Minibinder design against a Leucobacter ESAT-6-like protein

The binder covers a long helical face of an ESAT-6-like protein from an unclassified Leucobacter. Leucines, isoleucines and a tryptophan make much of this surface hydrophobic, with glutamines, serines and an arginine offering polar partners. All structures and binding outcomes here are computed, and none has been measured.

Target sequence: MGQLSELASALDSGSSGISTQLANLDAQVQQLLQLWSGDAQQSYALAQAAASGSLERMRQLLHLIAVAAQEVAEQYGASDRTVAEQFV

Starting binder, 89 residues: MSPEERRRAEEILDQIRGTARRILDELDKRPGDPDADEAVAEVLNVVLALRAGVDAVDDPILRREQGRRLDELAADIRRRLAARARAAQ

A model of the two together, with the target as the first chain:
Amino acid sequence: MGQLSELASALDSGSSGISTQLANLDAQVQQLLQLWSGDAQQSYALAQAAASGSLERMRQLLHLIAVAAQEVAEQYGASDRTVAEQFV
Amino acid sequence: MSPEERRRAEEILDQIRGTARRILDELDKRPGDPDADEAVAEVLNVVLALRAGVDAVDDPILRREQGRRLDELAADIRRRLAARARAAQ
Repeated sequence: MGQLSELASALDSGSSGISTQLANLDAQVQQLLQLWSGDAQQSYALAQAAASGSLERMRQLLHLIAVAAQEVAEQYGASDRTVAEQFV
Repeated sequence: MSPEERRRAEEILDQIRGTARRILDELDKRPGDPDADEAVAEVLNVVLALRAGVDAVDDPILRREQGRRLDELAADIRRRLAARARAAQ
């Protein structure tokens, strides 16, 4: 795997900082929707579906951002690896 | 909803707003990235979905206070989107 693969994992870990916050957001939204589910079943289902769809789309976008950051780091070398490690 | 349930919903919504802002602050570091542009727009979509959910809850205290705070966050996200569009110009 070598040094470039370790750098790619470090940059993915920087995007994993956002991915961790996205997982937190998803969990928080699920907790909130569970509190509401007893009061308004149909309206909850629509809000839940909309929020879940956007969270899934965001996950895909964050993956693409991580890939792009890896390509930039490969051009600039080891100093970007240090920055990416700060985001873990 | 009971006062205990309202307080828990308020705590969770406060957490949601904080988490959303942390994501937005990170995305702001990636100007000119179309995937980051779309991710910011998707955060807005989550906030608007939750705004609609707040309106569906039969609790006028929660609707007024949390509706306003979600409206403020949505406005902040729209300002971030406008700033991203201007930086691309």

The binder's first helix follows the target from Ile18 to Leu35, and its second covers the stretch from target Trp36 to Ile65. The starting design serves as the current lead until a mutant outperforms it.

The first mutant changes binder Ile16 to Thr, Asp33 to Asn and Glu42 to His. Ile16 rests on target Leu25, Gln28 and Val29, while Glu42 hydrogen-bonds to target Ser54. Predicted binding is about the same, so the lead stays. The binder shifts, Thr16 makes little contact and His42 meets target Leu4, so new contacts may offset those lost.

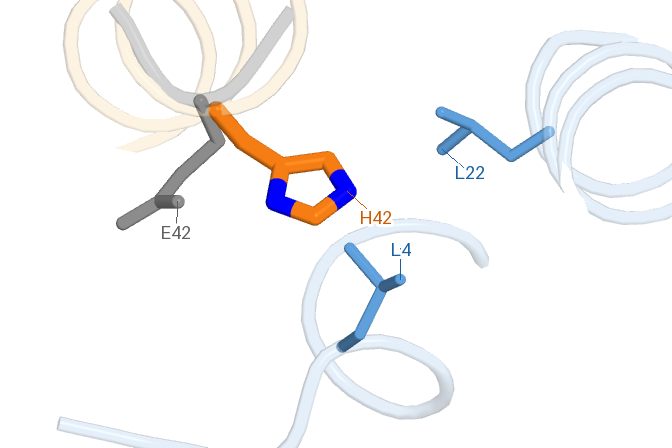
Binder Glu42 to His near target Leu4 and Leu22, poses overlaid, with the old side chain gray, the new orange and target residues blue. Throughout, dashed lines are the polar contacts of just the one model drawn; the text goes by what most predictions agree on, which may be fewer bonds.

Next come Ile23 to Leu, Asp35 to Arg and Val57 to Ser. Ile23 touches target Gln21 and Leu25, Asp35 target Leu61, Leu64 and Ile65, and Val57 target Trp36. The mutant outperforms the start in silico and becomes the current lead. Leu23 reaches target Ile18, Arg35 keeps target Leu61 and Ile65, and Ser57 is nearly free. Leucine's shape may fit better, though no change is tested alone.

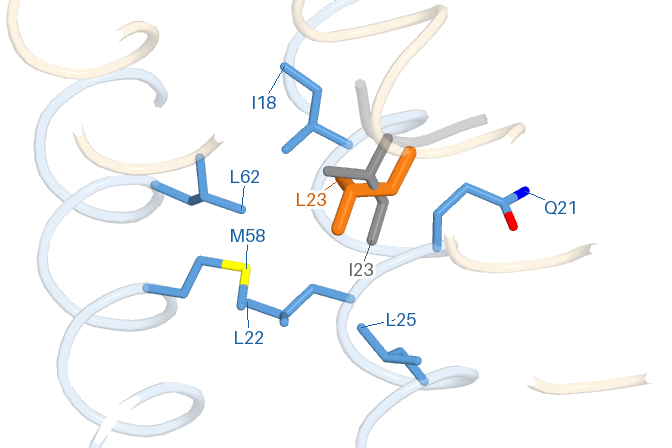
Binder Ile23 to Leu among target Ile18, Gln21, Leu22 and Leu25.

On this lead, Arg35 to Gln and Glu42 to Gln accompany Val46 to Phe. Glu42 forms a salt bridge with target Arg57, and Val46 touches target Leu55. The prediction is level, and the changes are dropped. Phe46 reaches target Leu25, Val29 and Tyr44, while binder Glu38 takes over the salt bridge, perhaps covering its loss.

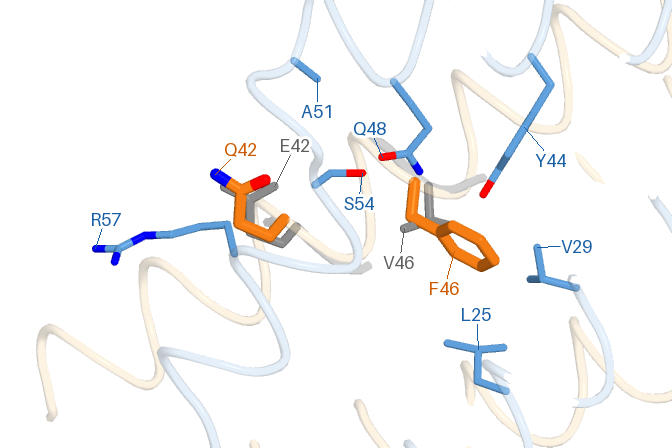
Binder Val46 to Phe and Glu42 to Gln, with target Val29, Tyr44, Ser54 and Arg57.

Another mutant combines Glu5 to Trp, Ile12 to Val and Asn45 to Ile. Only Ile12 has close partners, target Gln31 and Leu32. Predicted binding is weaker. Val12 keeps both partners, Trp5 reaches target Leu35 and Trp36, and Ile45 meets target Ser54, so the contacts do not explain the decline.

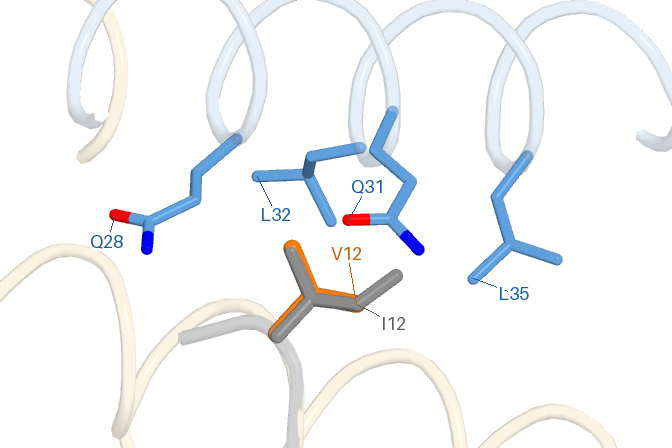
Binder Ile12 to Val beside target Gln31 and Leu32.

Arg35 to Tyr and Glu38 to Val alter two neighbors of target Leu61, while Ala56 to Met alters a contact with target Tyr44. The mutant ties with the lead in silico and is not kept. Tyr35 adds target Leu64 and Met56 adds target Ser43, apparently for little benefit.

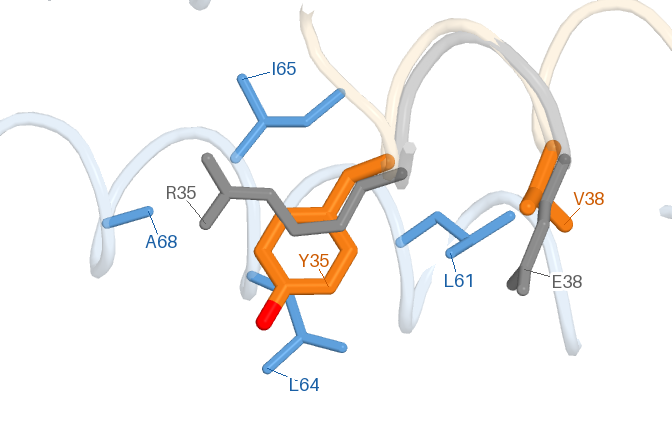
Binder Arg35 to Tyr and Glu38 to Val, with target Leu61, Leu64 and Ile65.

Gln15 to Ala, Glu26 to Asp and Leu50 to Ile replace residues touching target Gln28, Ile18 and Val29, respectively. Predicted binding holds steady, and the lead stands. Ala15 and Asp26 keep their partners while Ile50 loosens, suggesting that the first two positions do not need long side chains.

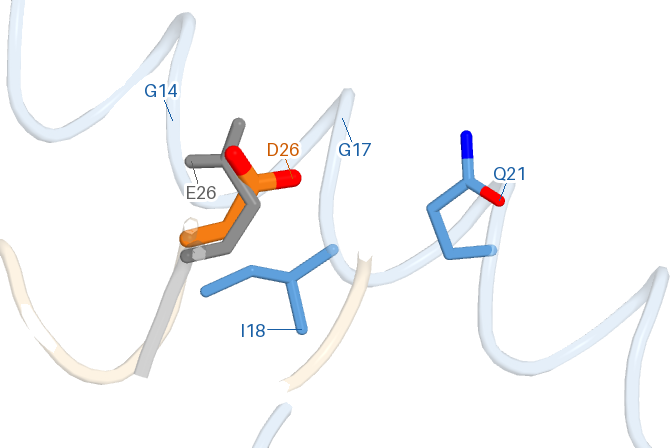
Binder Glu26 to Asp near target Gly17 and Ile18.

The next mutant carries Thr19 to Phe, Arg22 to Tyr and Ala39 to Pro. Thr19 hydrogen-bonds to target Gln28, and Arg22 to target Gln21. It underperforms badly in silico, and the binder cannot be placed reliably. Aromatic rings may disrupt these polar contacts, and proline may distort the second helix.

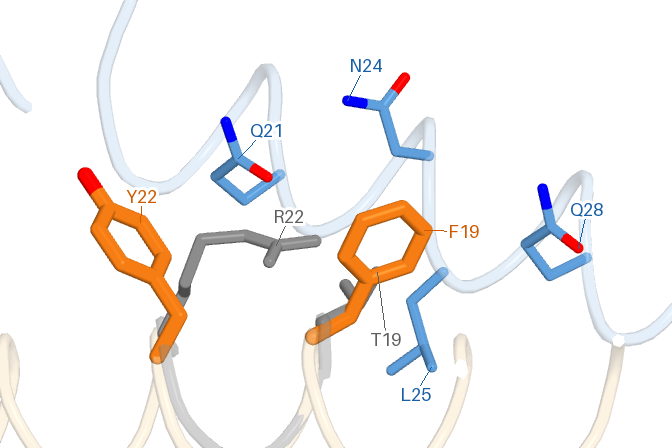
Binder Thr19 to Phe and Arg22 to Tyr, with target Gln21 and Gln28.

Arg8 to Gln and Ala9 to Gly, both near target Leu35, come with Leu23 to Lys, at the contact with target Ile18 and Gln21. Predicted binding is far weaker. Lys23 hydrogen-bonds to the backbone of target Gln21, the binder moves, and its Arg22 loses a hydrogen bond. A charge probably suits this hydrophobic site poorly, and glycine may loosen the helix.

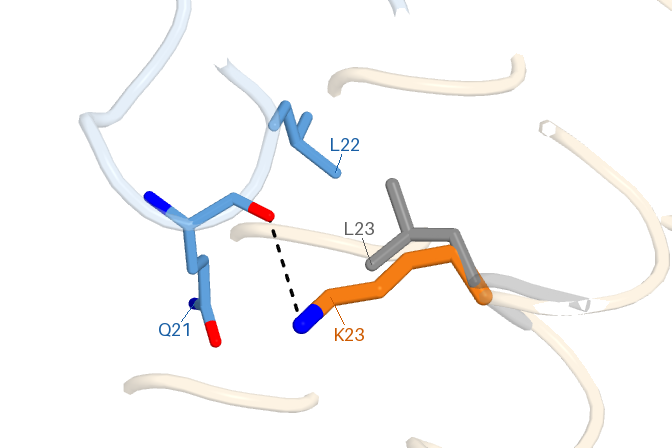
Binder Leu23 to Lys beside target Gln21 and Leu22, poses overlaid.

Ala9 to Gln, Arg30 to Leu and Glu42 to Gln follow. Ala9 grazes target Leu32 and Leu35, Arg30 touches target Ile18 and Ile65, and Glu42 pairs with target Arg57. Predicted binding is stronger, making this the current lead. Gln9 lies against target Leu32 and hydrogen-bonds to target Trp36, and Leu30 keeps target Ile65. Gln42 retains the bond to target Ser54 as binder Glu38 takes the salt bridge. Since Gln42 also appears in an earlier tie, the other changes may matter more.

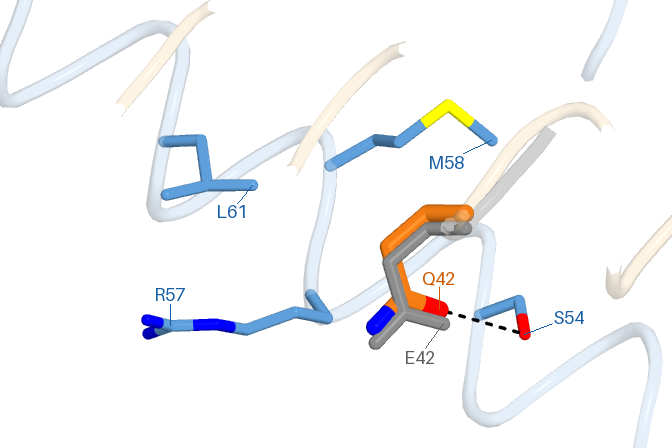
Binder Glu42 to Gln with target Ser54, Arg57 and Met58.

From the new lead, Glu26 to Met, Leu30 to Val and Gln42 to Phe alter contacts with target Ile18, Ile65 and Ser54, respectively. This mutant underperforms in silico. Met26 adds target Gln21, Val30 trades target Ile65 for Leu11, and Phe42 covers target Ser54 without a hydrogen bond, a loss that may contribute.

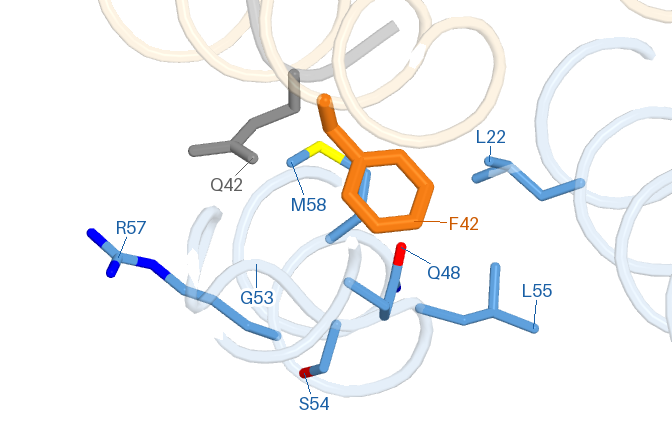
Binder Gln42 to Phe among target Gly53, Ser54, Leu55 and Met58.

Leu13 to Trp, Glu38 to Arg and Gln42 to Leu replace a contact with target Leu32 and the polar links to target Arg57 and Ser54. The result is much weaker predicted binding. Trp13 gains target Trp36, but both links vanish, and target Arg57 may repel the new arginine.

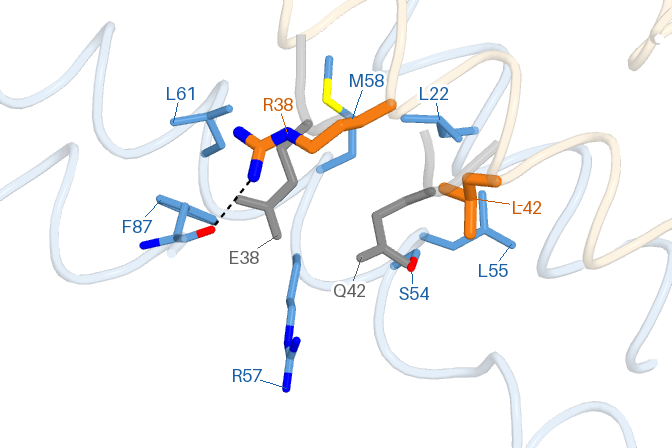
Binder Gln42 to Leu and Glu38 to Arg, with target Ser54, Arg57 and Leu61.

Glu5 to Tyr and Arg8 to Tyr join Gly53 to Ala. Arg8 rests on target Leu35, and Gly53 skims target Trp36, Tyr44 and Ala47. In silico, the mutant underperforms by a wide margin. Both tyrosines touch target Leu35, and Ala53 presses against the target's two aromatic rings. Binder Leu50 and Ala56 each lose a contact, which may indicate crowding.

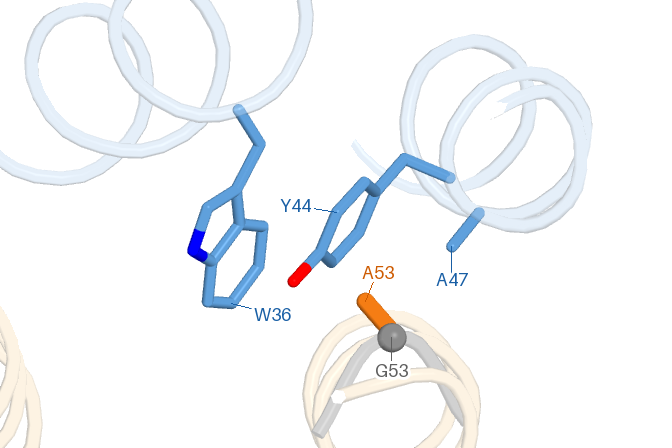
Binder Gly53 to Ala facing target Trp36, Tyr44 and Ala47.

Another mutant has Arg35 to Ile, Glu38 to Tyr and Gly53 to Ile. Arg35 lies along target Leu61, Leu64 and Ile65, Glu38 holds the salt bridge, and Gly53 faces the same rings. Binding is predicted to be weaker. Ile53 fills in against the rings, but Ile35 loses target Leu64 and Tyr38 gives up the bridge, possibly outweighing the added contact.

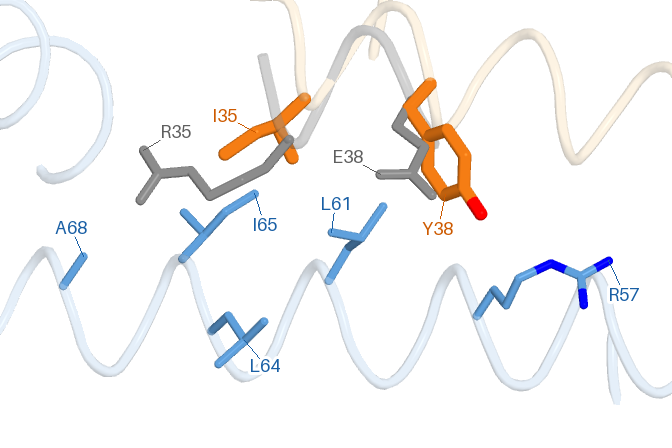
Binder Arg35 to Ile and Glu38 to Tyr, with target Arg57, Leu61 and Ile65.

Ile16 to Trp, Leu23 to His and Arg35 to Phe put rings at contacts with target Val29, Ile18 and Leu61, respectively. The mutant greatly underperforms in silico. The binder is displaced, with Trp16 bonding to the backbone of target Leu25, His23 leaving target Ile18, and Phe35 settling among target Ile18, Met58 and Leu62. The original arrangement probably cannot hold this bulk.

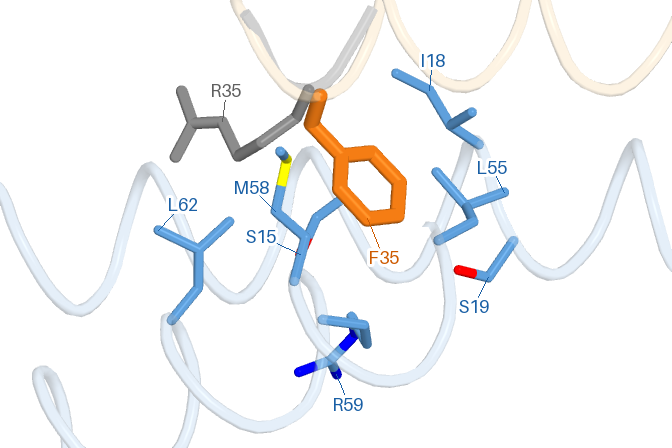
Binder Arg35 to Phe among target Ile18, Met58 and Leu62, poses overlaid.

Next are Leu27 to Ser, Glu38 to Ile and Ala39 to Arg. Leu27 touches target Ile18, Glu38 pairs with target Arg57, and Ala39 brushes target Met58 and Leu61. Predicted binding weakens. In a shifted pose, Ile38 meets target Leu55, Met58 and Leu62, and Arg39 reaches target Ile18 as Ser27 withdraws. These contacts seem a poor trade for the leucine and the salt bridge.

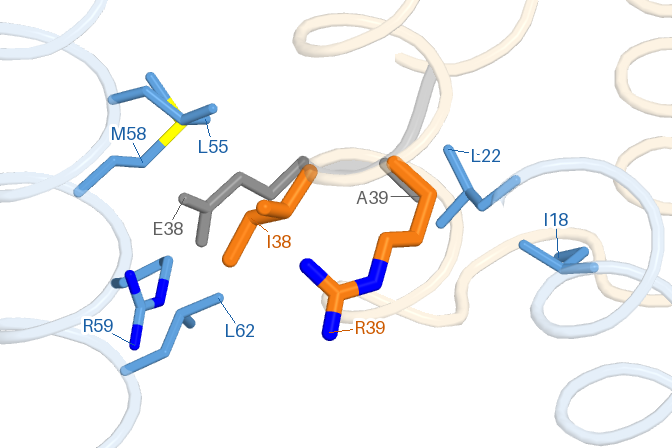
Binder Glu38 to Ile and Ala39 to Arg, with target Ile18, Leu55 and Met58, poses overlaid.

Ile16 to Gln and Thr19 to Glu come with Asn45 to Ser. Ile16 sits against target Gln28, Val29 and Leu32, and Thr19 against target Gln21, Asn24 and Leu25. Predicted binding is far weaker, with no dependable model of the complex. Burying longer polar groups beside these leucines is likely costly.

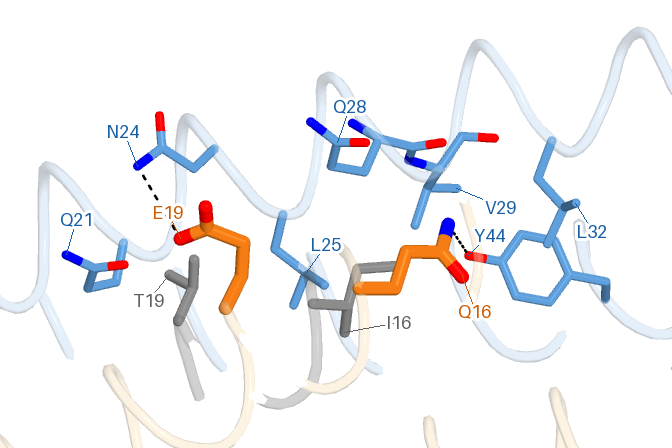
Binder Ile16 to Gln and Thr19 to Glu near target Leu25, Gln28 and Val29.

Thr19 to Lys, Gln42 to Arg and Ser57 to Ala replace the hydrogen-bond partners of target Gln28 and Ser54 and a faint contact with target Tyr44. This mutant underperforms heavily in silico. The binder slides, neither Lys19 nor Arg42 keeps the bond, and Arg42 hardly reaches the target. Long, positive side chains may fit neither site.

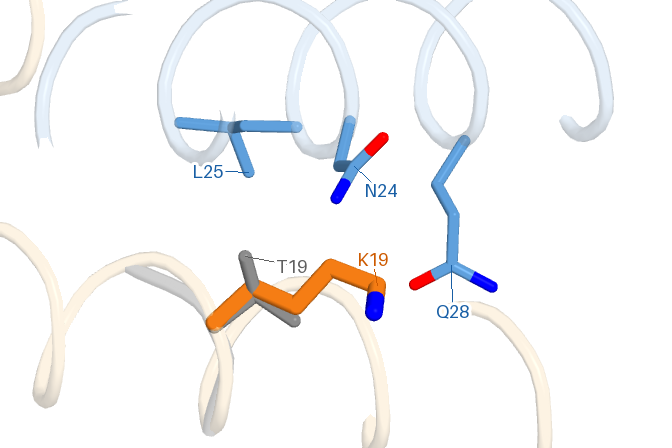
Binder Thr19 to Lys with target Asn24, Leu25 and Gln28, poses overlaid.

Leu23 to Trp and Leu27 to Tyr enlarge two contacts with target Ile18, while Leu50 to Phe enlarges one with target Val29 and Trp36. Binding is predicted to be much weaker. Trp23 adds target Met58 and Phe50 adds target Leu32, Leu33 and Ala51, but binder Leu30 and Arg35 lose contacts around target Leu61 and Ile65. The rings may prop that end apart.

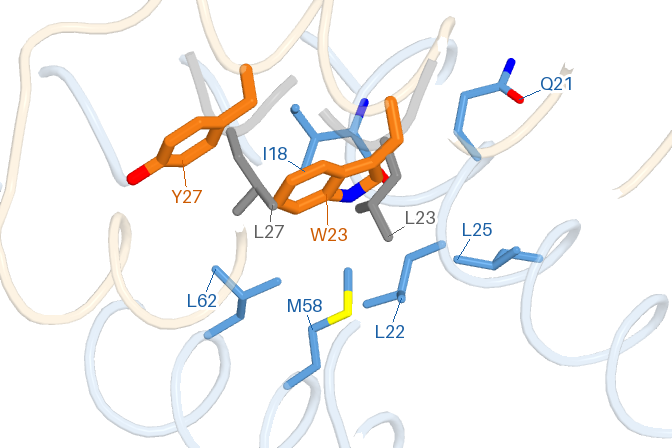
Binder Leu23 to Trp and Leu27 to Tyr, with target Ile18, Leu22 and Met58.

The best design overall carries Ala9 to Gln, Ile23 to Leu, Arg30 to Leu, Asp35 to Arg, Glu42 to Gln and Val57 to Ser. It far outperforms the start in silico, and its interface is modelled with confidence.

Final binder: MSPEERRRQEEILDQIRGTARRLLDELDKLPGDPRADEAVAQVLNVVLALRAGVDASDDPILRREQGRRLDELAADIRRRLAARARAAQ

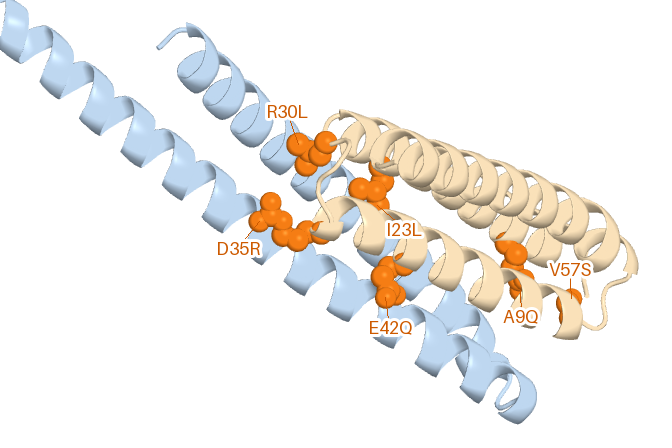
The final complex, with the target pale blue, the binder pale orange and side chains that differ from the start as orange spheres.

Because changes come in groups, preferences at single positions are inferences. The predictions favor medium aliphatic side chains along the hydrophobic face: binder Ile12, Leu13, Ile16 and Leu50 around target Val29 and Leu32, binder Leu23 and Leu27 on target Ile18, and binder Leu30 on target Ile65. They also favor polar links from binder Gln9, Thr19, Arg22 and Gln42 to target Trp36, Gln28, Gln21 and Ser54, respectively, with an acidic residue in reach of target Arg57. Binder position 35 accepts Arg, Gln or Tyr, and positions 15 and 26 tolerate shortening.

On the binder, the predictions disfavor rings or a positive charge at 23, large or charged residues at 19, Trp or Gln at 16, replacing the small Ala39 or Gly53, and removing Glu38 once position 42 is neutral. They generally favor a close fit that preserves the polar links over added bulk.